# A two-helix minibinder against a DUF1896 domain

A tyrosine near the start of the target chain lies between the two helices of a 64-residue minibinder, touched by side chains from both. The target is a DUF1896 domain-containing protein. All structures and effects described here come from computation, and none from experiment.

Target sequence: MTAIHFSYYELSLLAFLRESHPEKADDIPFVKERAAGASEAYAEAFNAGLPIAECIGIANNTLYAGLHFSRHDTISSVLWNEFSAEVPLEAVRETAIRLRPLLESIFAKYPISDEFAYMPEYNSLYTEITGFVQLKLEEDGIL

Starting binder: MTIKEIREEMQPIVEKLIPIYNRLQKMANKAKGKKKKKIQEKIYAIDQIFGAYIHVELLEKEEQ

This is the structural model for those sequences.
């Protein structure tokens, strides 16, 4: 057991990053800055008399801003949906982590935002990632 | 029993609930109508637990 603990918002963001943005999960200064902002947002909402659930929601907006679209989750979805015969379920997470830096030039072409998964361009991104993964697996001899 | 000890007892429960809460949020974002409302009721219940923990943390800071 460590002598140092993380606050609620630090714990919450770390759990989210480990799951959906593993490339950011070691950036402790980022986590602390976001957690401090979320704590301030909670306090402002609470002092304005809002119910606890609304205070949590407002704090979460600050905590997770710009993180709602996950490159990692998108790659994982492609692997799960399109390559389940080639990539076993237990390997999907590690495979997605390995592929993400190789996909940077593709991701850079799209207007990534918190709303991106609901935009028509998401389908184009998904298709491009699928094509890249197909070619990568053919190069490695798996297909 | 100190407020720190209370916070320490609550922390593992909160840590277990955080991934569950995140999963419920994802499910609610995809759901519609009555199904979405039922998921939001579960989220609301967990919000109360997280709020309690946040306020225990505040009390602990005041003792420092």
């Amino acid at each position: 057991m460590t002598a140092i603990h993380f606050s609620y918002y630090e714990l919450s963001l770390l759990a989210f990053l480990r799951e959906s943005h593993p490339e950011k999960a070691d950036d402790i200064p980022f986590v602390k800055e976001r957690a401090a902002g979320a704590s301030e947002a909670y306090a402002e909402a609470f002092n304005a008399g809002l119910p606890i659930a609304e205070c949590i929601g407002i704090a979460n907006n600050t905590l997770y801003a710009g993180l709602h679209f996950s490159r990692h989750d998108t790659i994982s979805s492609v692997l799960w949906n399109e390559f389940s015969a080639e990539v076993p379920l237990e390997a999907v997470r590690e495979t997605a982590i390995r592929l993400r830096p190789l996909l940077e030039s593709i991701f850079a072409k799209y207007p990534i935002s918190d709303e991106f998964a609901y935009m028509p361009e998401y389908n184009s991104l998904y298709t491009e990632i699928t094509g890249f993964v197909q070619l990568k697996l053919e190069e490695d001899g798996i297909l | 029993m100190t407020i720190k000890e209370i916070r320490e007892e609550m922390q593992p429960i909160v840590e277990k609930l955080i991934p569950i809460y995140n999963r419920l949020q994802k499910m609610a974002n995809k759901a519609k109508g009555k199904k979405k409302k039922k998921i939001q009721e579960k989220i609301y219940a967990i919000d109360q637990i997280f709020g309690a923990y946040i306020h225990v943390e505040l009390l602990e800071k005041e003792e420092q």

That tyrosine is target Tyr8. Around it sit Val14 and Ile18 from the binder's first helix, and Phe50, Tyr53, Ile54 and Glu57 from its second. Each step below makes replacements in the binder and compares the result with the baseline, the best design up to that point.

## The second helix beside Tyr8

When introduced in step 1, Gln11→Thr + Gly51→Tyr + Ile54→Val is predicted to impair binding severely. The variant cannot be placed reliably on the target. In the baseline, Ile54 rests against target Tyr8, Tyr9 and Tyr42, while Gly51 lies close to target Tyr42, Ile52 and Ile56. Valine may underfill the first site and tyrosine may crowd the second, but the effects cannot be separated.

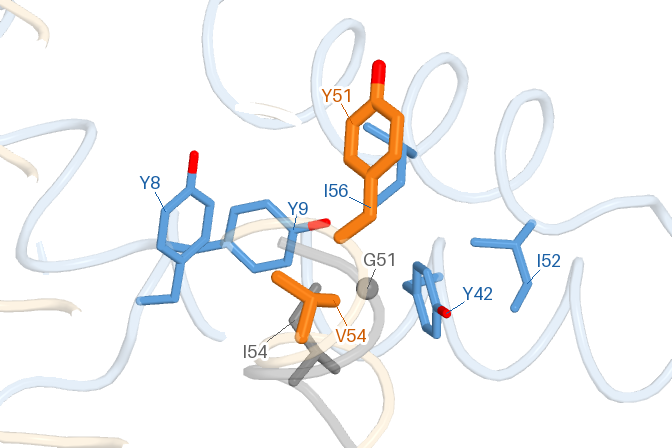
Ile54→Val and Gly51→Tyr near target Tyr8, Tyr9, Tyr42, Ile52 and Ile56, with old side chains gray, new ones orange and target residues blue. Here and below, any dashes link polar atoms that lie close in one sampled model; the text goes by what most predictions agree on, which may be fewer bonds.

Next to the baseline, the step 2 variant, Glu15→Leu + Ile54→Leu + Glu57→His, is expected to bind far worse. Again no dependable complex emerges. Glu57 normally lies against target Ser7 and hydrogen-bonds to the backbone of Tyr8, a role histidine may be unable to fill. Leucine matches isoleucine in size but branches differently.

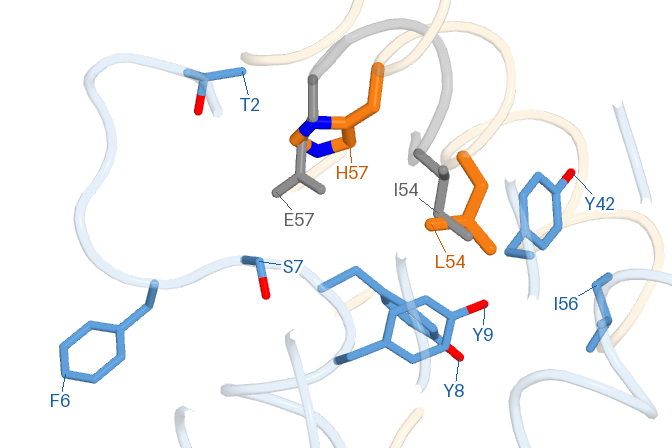
Ile54→Leu and Glu57→His beside target Ser7, Tyr8, Tyr9 and Tyr42.

## Along the flanks of both helices

As for Asn22→Leu, in step 3, the binder ends up with better predicted binding. The asparagine only grazes target Phe16, Glu19 and Tyr64, whereas leucine settles against Ala15 and Phe16. This greasy patch probably prefers a nonpolar neighbor to an amide, which is costly to strip of water. The variant becomes the baseline.

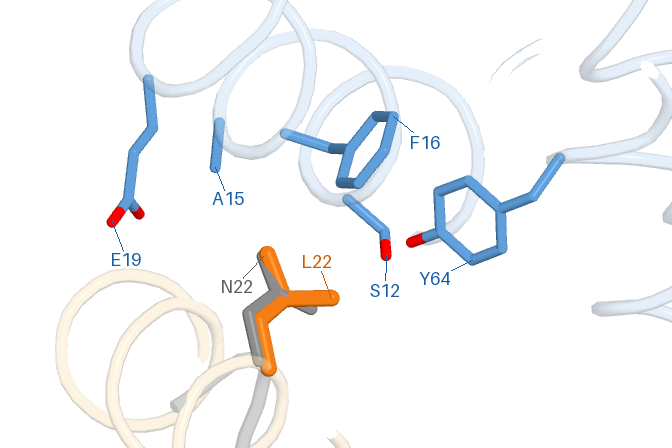
Asn22→Leu near target Ala15, Phe16, Glu19 and Tyr64.

Versus that baseline, Asp47→Glu + Leu58→Phe + Leu59→Ala binds better in the step 4 model. Phe58 reaches target Tyr42, which leucine did not, and Glu47 keeps the contacts with target Ala53 and Ile56. Position 59 stays off the interface. Elsewhere, binder Arg7 and Tyr21 pick up hydrogen bonds to target His5 and Asn60, respectively, and Glu57 leans on Tyr8. The aromatic pairing may contribute, although it is not tested alone. All three replacements are carried forward.

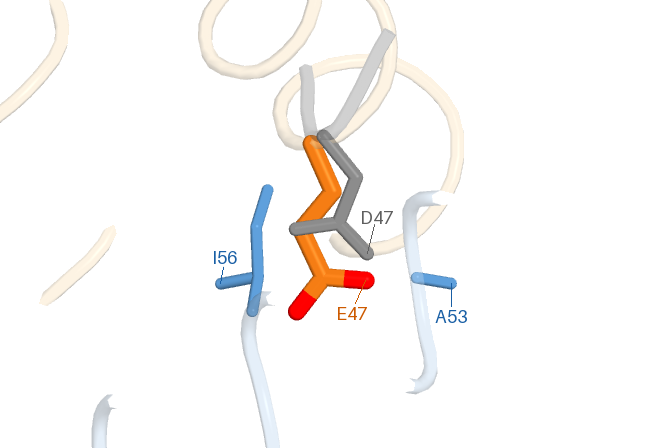
Asp47→Glu beside target Ala53 and Ile56.

## The first helix at His5 and Leu11

With Gln11→Glu + Glu15→Ile + Lys16→Glu in place, in step 5, the binder plausibly binds better, according to the prediction. Glu11 forms a hydrogen bond to target His5, which glutamine merely brushed. Ile15 takes over the contact with target Leu11, and position 16 makes no lasting contact. A carboxylate suits a histidine and a hydrocarbon suits a leucine, so either could help. This variant is the new baseline.

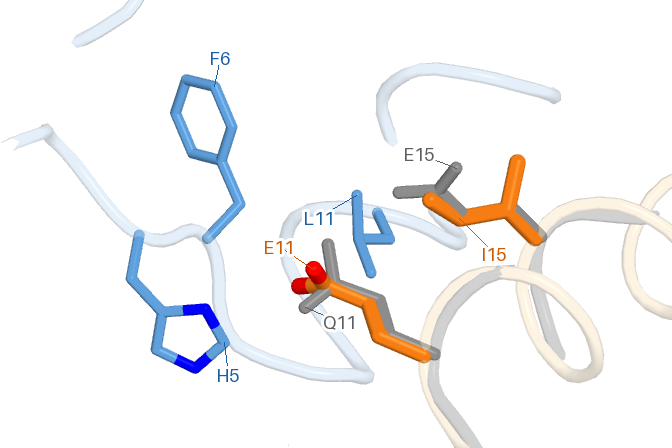
Gln11→Glu and Glu15→Ile near target His5, Phe6 and Leu11.

Modeling of step 6 suggests that, upon Thr2→Ser + Ile15→Glu + Ala59→Leu, the binder loses affinity. Positions 2 and 59 remain clear of the target. Glu15 still meets target Leu11, but the bond from binder Glu11 to His5 disappears. A charge beside leucine, one helical turn from another glutamate, is a likely cause. The baseline stands.

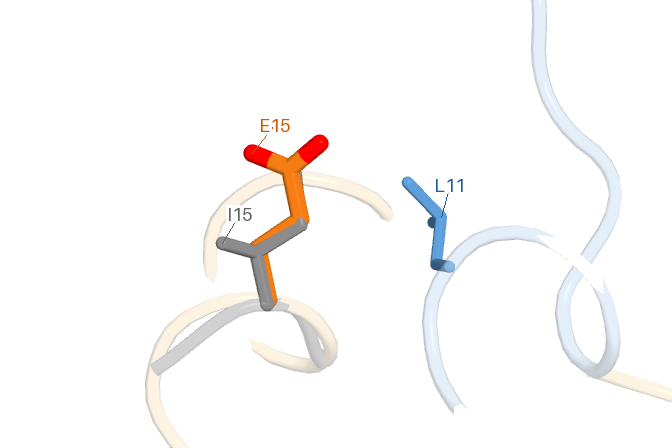
Ile15→Glu beside target Leu11.

## The central cluster and its rim

Introduced together in step 7, Gly51→Leu + Ile54→Thr + Glu57→Leu are predicted to weaken binding greatly. The model finds no trustworthy arrangement of the two chains. Threonine would bring a hydroxyl among the target's tyrosine rings, Leu57 cannot hydrogen-bond through its side chain, and Leu51 adds bulk where there was none.

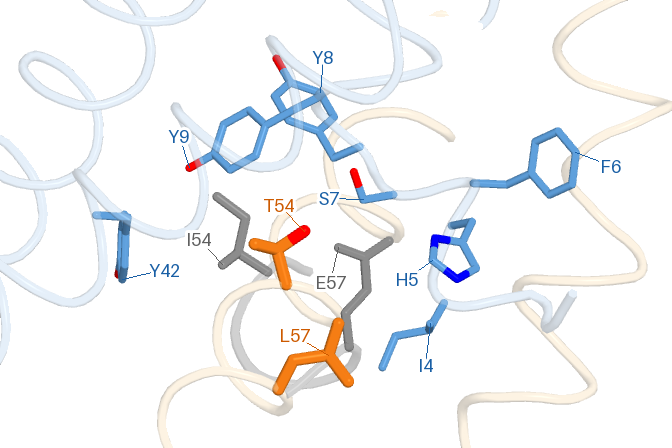
Ile54→Thr and Glu57→Leu near target Ser7, Tyr8, Tyr9 and Tyr42.

Compared with the baseline, the Glu16→Lys + Leu22→Asn + Phe58→Leu variant of step 8 is computed to bind worse. Asn22 only skims target Phe16 and its neighbors, and Leu58 lets go of target Tyr42. A new hydrogen bond from binder Lys26 to target Ser20 evidently does not compensate. The result agrees with step 3 and is not kept.

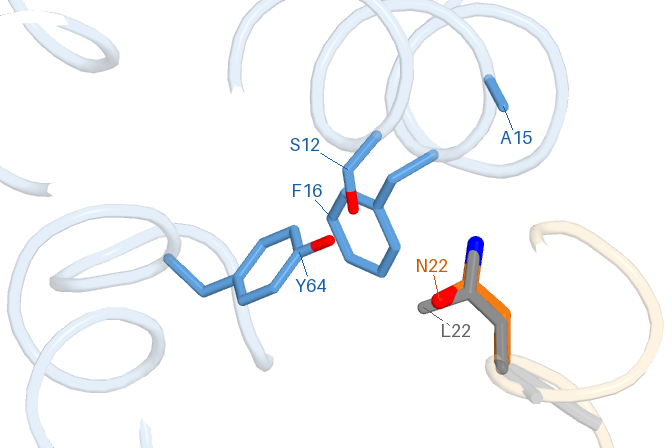
Leu22→Asn near target Ser12, Ala15, Phe16 and Tyr64.

As for Val14→Leu + Ile18→Thr + Glu57→Val, step 9 leaves the binder with far worse predicted binding. No reliable complex is obtained. All three original residues touch target Tyr8, and Ile18 also covers Leu11 and Ser12. Changing size or polarity on several sides of one ring may be more than the site can absorb.

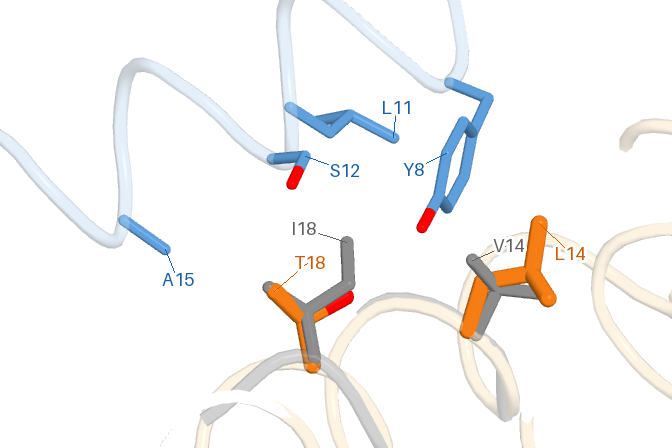
Ile18→Thr and Val14→Leu, laid onto the baseline pose, near target Tyr8, Leu11, Ser12 and Ala15.

## The edges of the interface

Versus the baseline, Glu11→Leu + Gln25→Glu + Phe58→Trp is expected to bind about equally well in step 10. The larger Trp58 spreads across target Tyr42, Ala43 and Phe46, and binder His55 gains target Ile52. However, Leu11 gives up the bond to His5, and binder Ile15 and Glu57 lose their packing against target Leu11 and Tyr8, respectively. Gains and losses may cancel, and the baseline is unchanged.

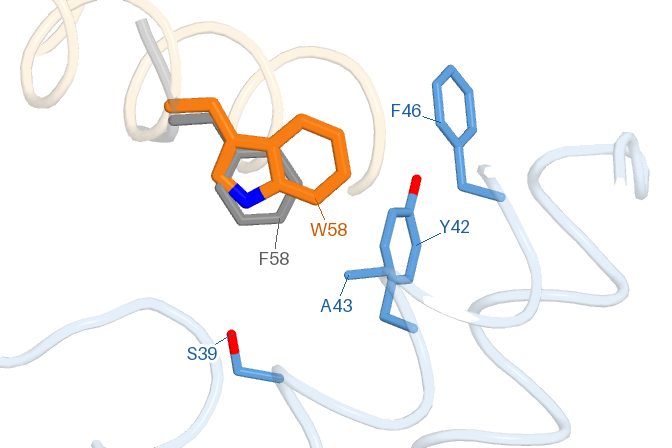
Phe58→Trp near target Ser39, Tyr42, Ala43 and Phe46.

With Gln25→Lys, in step 11, predicted binding stays about the same. Both side chains only brush target Asn60, so the added charge probably has little to act on. Gln25 is retained.

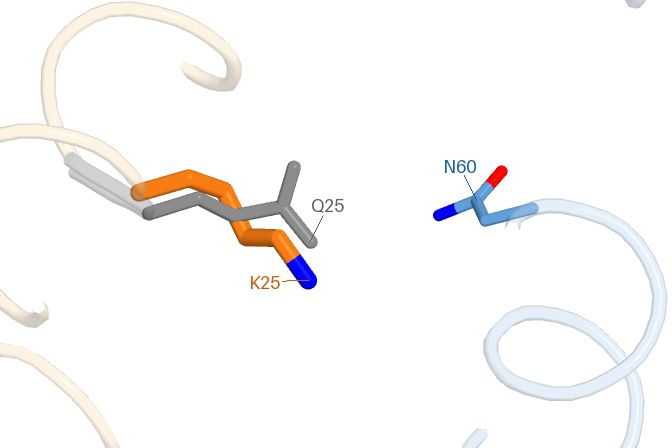
Gln25→Lys beside target Asn60.

Modeling indicates that, upon Glu47→Leu in step 12, the binder retains its affinity. Leucine touches target Ala53 as well as Ile56, the glutamate's partner in the baseline, and binder Ile54 also reaches Ile56. These extra nonpolar contacts bring no clear benefit, so Glu47 stays.

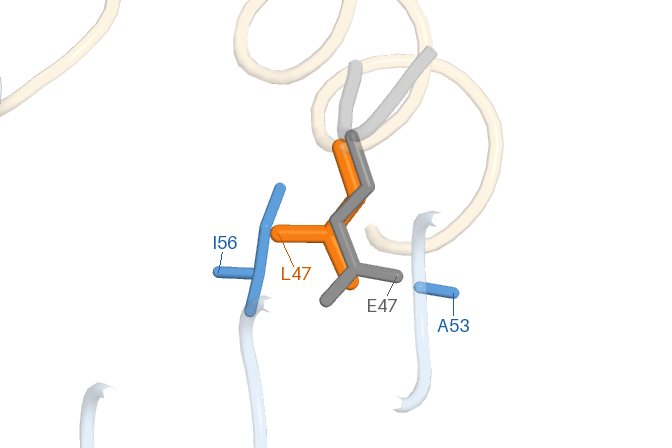
Glu47→Leu beside target Ala53 and Ile56.

Introducing Leu22→Ala in step 13 has little predicted effect on binding. Alanine no longer reaches target Ala15 and Phe16, and the hydrogen bonds to target His5 and Asn60 also lapse. The contacts do not explain this tolerance. Perhaps step 3 owed as much to removing asparagine as to adding leucine. The baseline keeps Leu22.

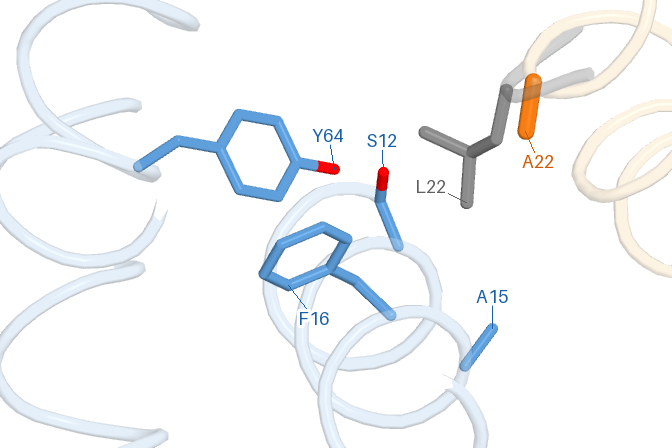
Leu22→Ala near target Ser12, Ala15, Phe16 and Tyr64.

## Around Tyr8, Tyr9 and Tyr42

Next to the baseline, the step 14 variant, Ile15→Pro + Gln25→Val + Glu57→Pro, is predicted to bind far worse. Its position on the target is left uncertain. Proline lacks the backbone NH that a helix needs, and here one enters each helix. Pro57 also removes the side chain that bonds to the backbone of target Tyr8.

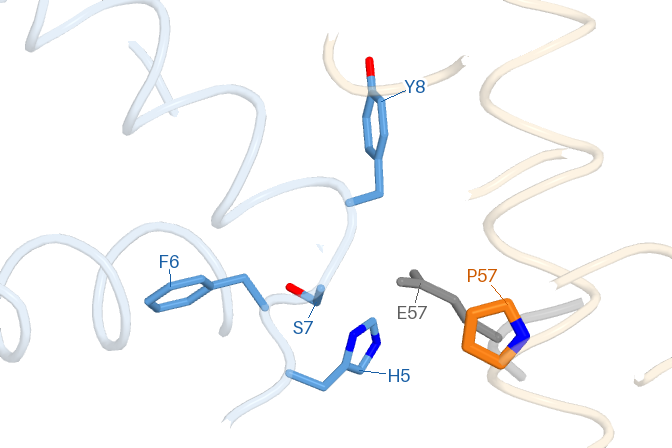
Glu57→Pro, laid onto the baseline pose, near target His5, Phe6, Ser7 and Tyr8.

As for Ile18→Val + Tyr21→Ser + Ile54→Met, in step 15, the modeled binding ends up much poorer. Met54 still touches target Tyr8, Tyr9 and Tyr42. Val18 keeps Tyr8 but falls short of target Leu11 and Ser12, Ser21 loses the bond to target Asn60, and binder Glu57 no longer leans on Tyr8. The shortened side chains and the more flexible methionine may each contribute.

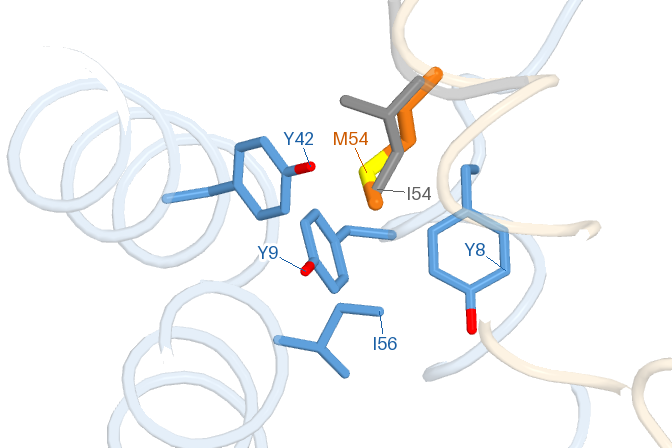
Ile54→Met among target Tyr8, Tyr9, Tyr42 and Ile56.

Against the baseline, Ile54→Phe + Glu57→Met + Phe58→Leu binds far worse in the step 16 prediction. Phe54 meets the same target tyrosines, but Met57 leaves the interface and Leu58 touches target Phe46 instead of Tyr42. Binder Arg7 and Tyr53 lose target His5 and Tyr8, respectively. Keeping the partners of position 54 is apparently not enough when the surrounding contacts loosen.

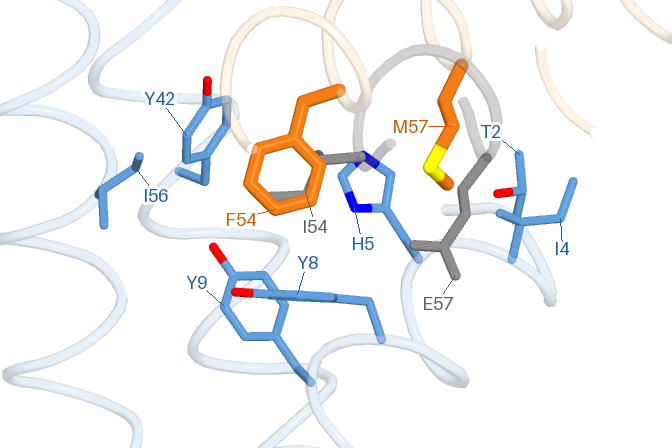
Ile54→Phe and Glu57→Met near target His5, Tyr8, Tyr9, Tyr42 and Ile56.

With Phe50→Tyr, in step 17, the binder is expected to bind worse. The ring still lies against target Tyr8, although binder Glu57 loses its packing there. Only a hydroxyl has been added, which suggests that this spot has little room for one or no partner to satisfy it. Phe50 stays.

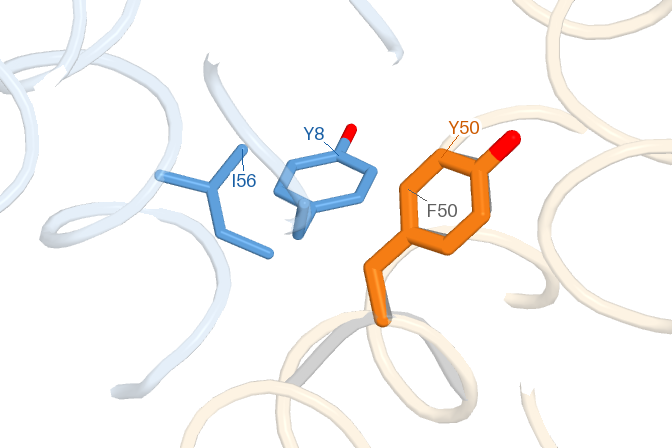
Phe50→Tyr beside target Tyr8 and Ile56.

Modeling of step 18 suggests that, upon Tyr53→Leu + Ile54→Tyr + Glu57→His, the binder loses much of its affinity. No credible complex results. Leu53 removes a ring from beside target Tyr8, Tyr54 may overfill the isoleucine's place, and His57 may miss the backbone hydrogen bond.

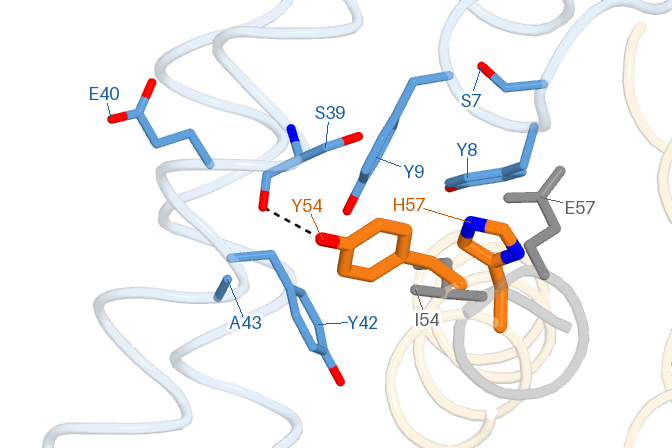
Ile54→Tyr and Glu57→His near target Ser7, Tyr8, Tyr9 and Tyr42.

## The complete interface

The best design is the baseline set in step 5, which carries Gln11→Glu + Glu15→Ile + Lys16→Glu + Asn22→Leu + Asp47→Glu + Leu58→Phe + Leu59→Ala. It is predicted to bind far better than the starting binder, with a confidently modeled interface.

Final binder: MTIKEIREEMEPIVIELIPIYLRLQKMANKAKGKKKKKIQEKIYAIEQIFGAYIHVEFAEKEEQ

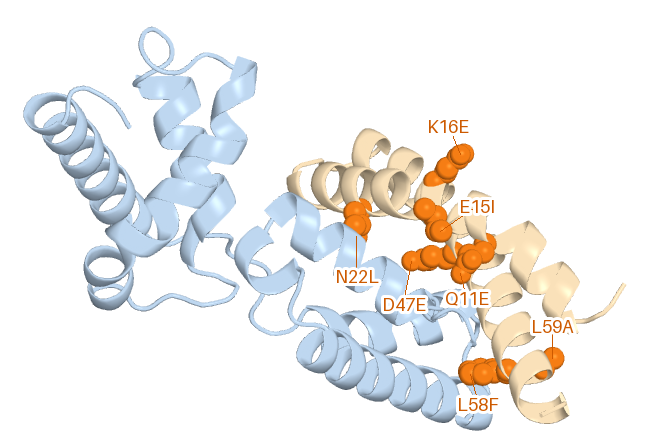
The whole final complex, with the target pale blue, the binder pale orange and the side chains that differ from the start as orange spheres.

The predictions favor a close-fitting, largely nonpolar collar around target Tyr8, built from binder Val14, Ile18, Phe50, Tyr53 and Ile54, with Glu57 bonding to the target backbone. Every severe loss involves replacing Ile54 or Glu57, though neither is ever changed alone. At position 50, phenylalanine is preferred to tyrosine.

Around this core, the favored designs have a nonpolar residue at 22 near target Phe16. With less certainty, they benefit from isoleucine at 15 against target Leu11 and an aromatic ring at 58 against target Tyr42. Binder Arg7 and Glu11 bond to target His5, Tyr21 to Asn60, His55 to Tyr42, and Lys26 pairs with Asp73, although the His5 and Asn60 bonds can lapse at little predicted cost. Positions 25 and 47 tolerate some variety. The models argue against asparagine at 22 and against reshaping the Tyr8 collar, and they give reason for caution with bulk at Gly51 or proline in either helix.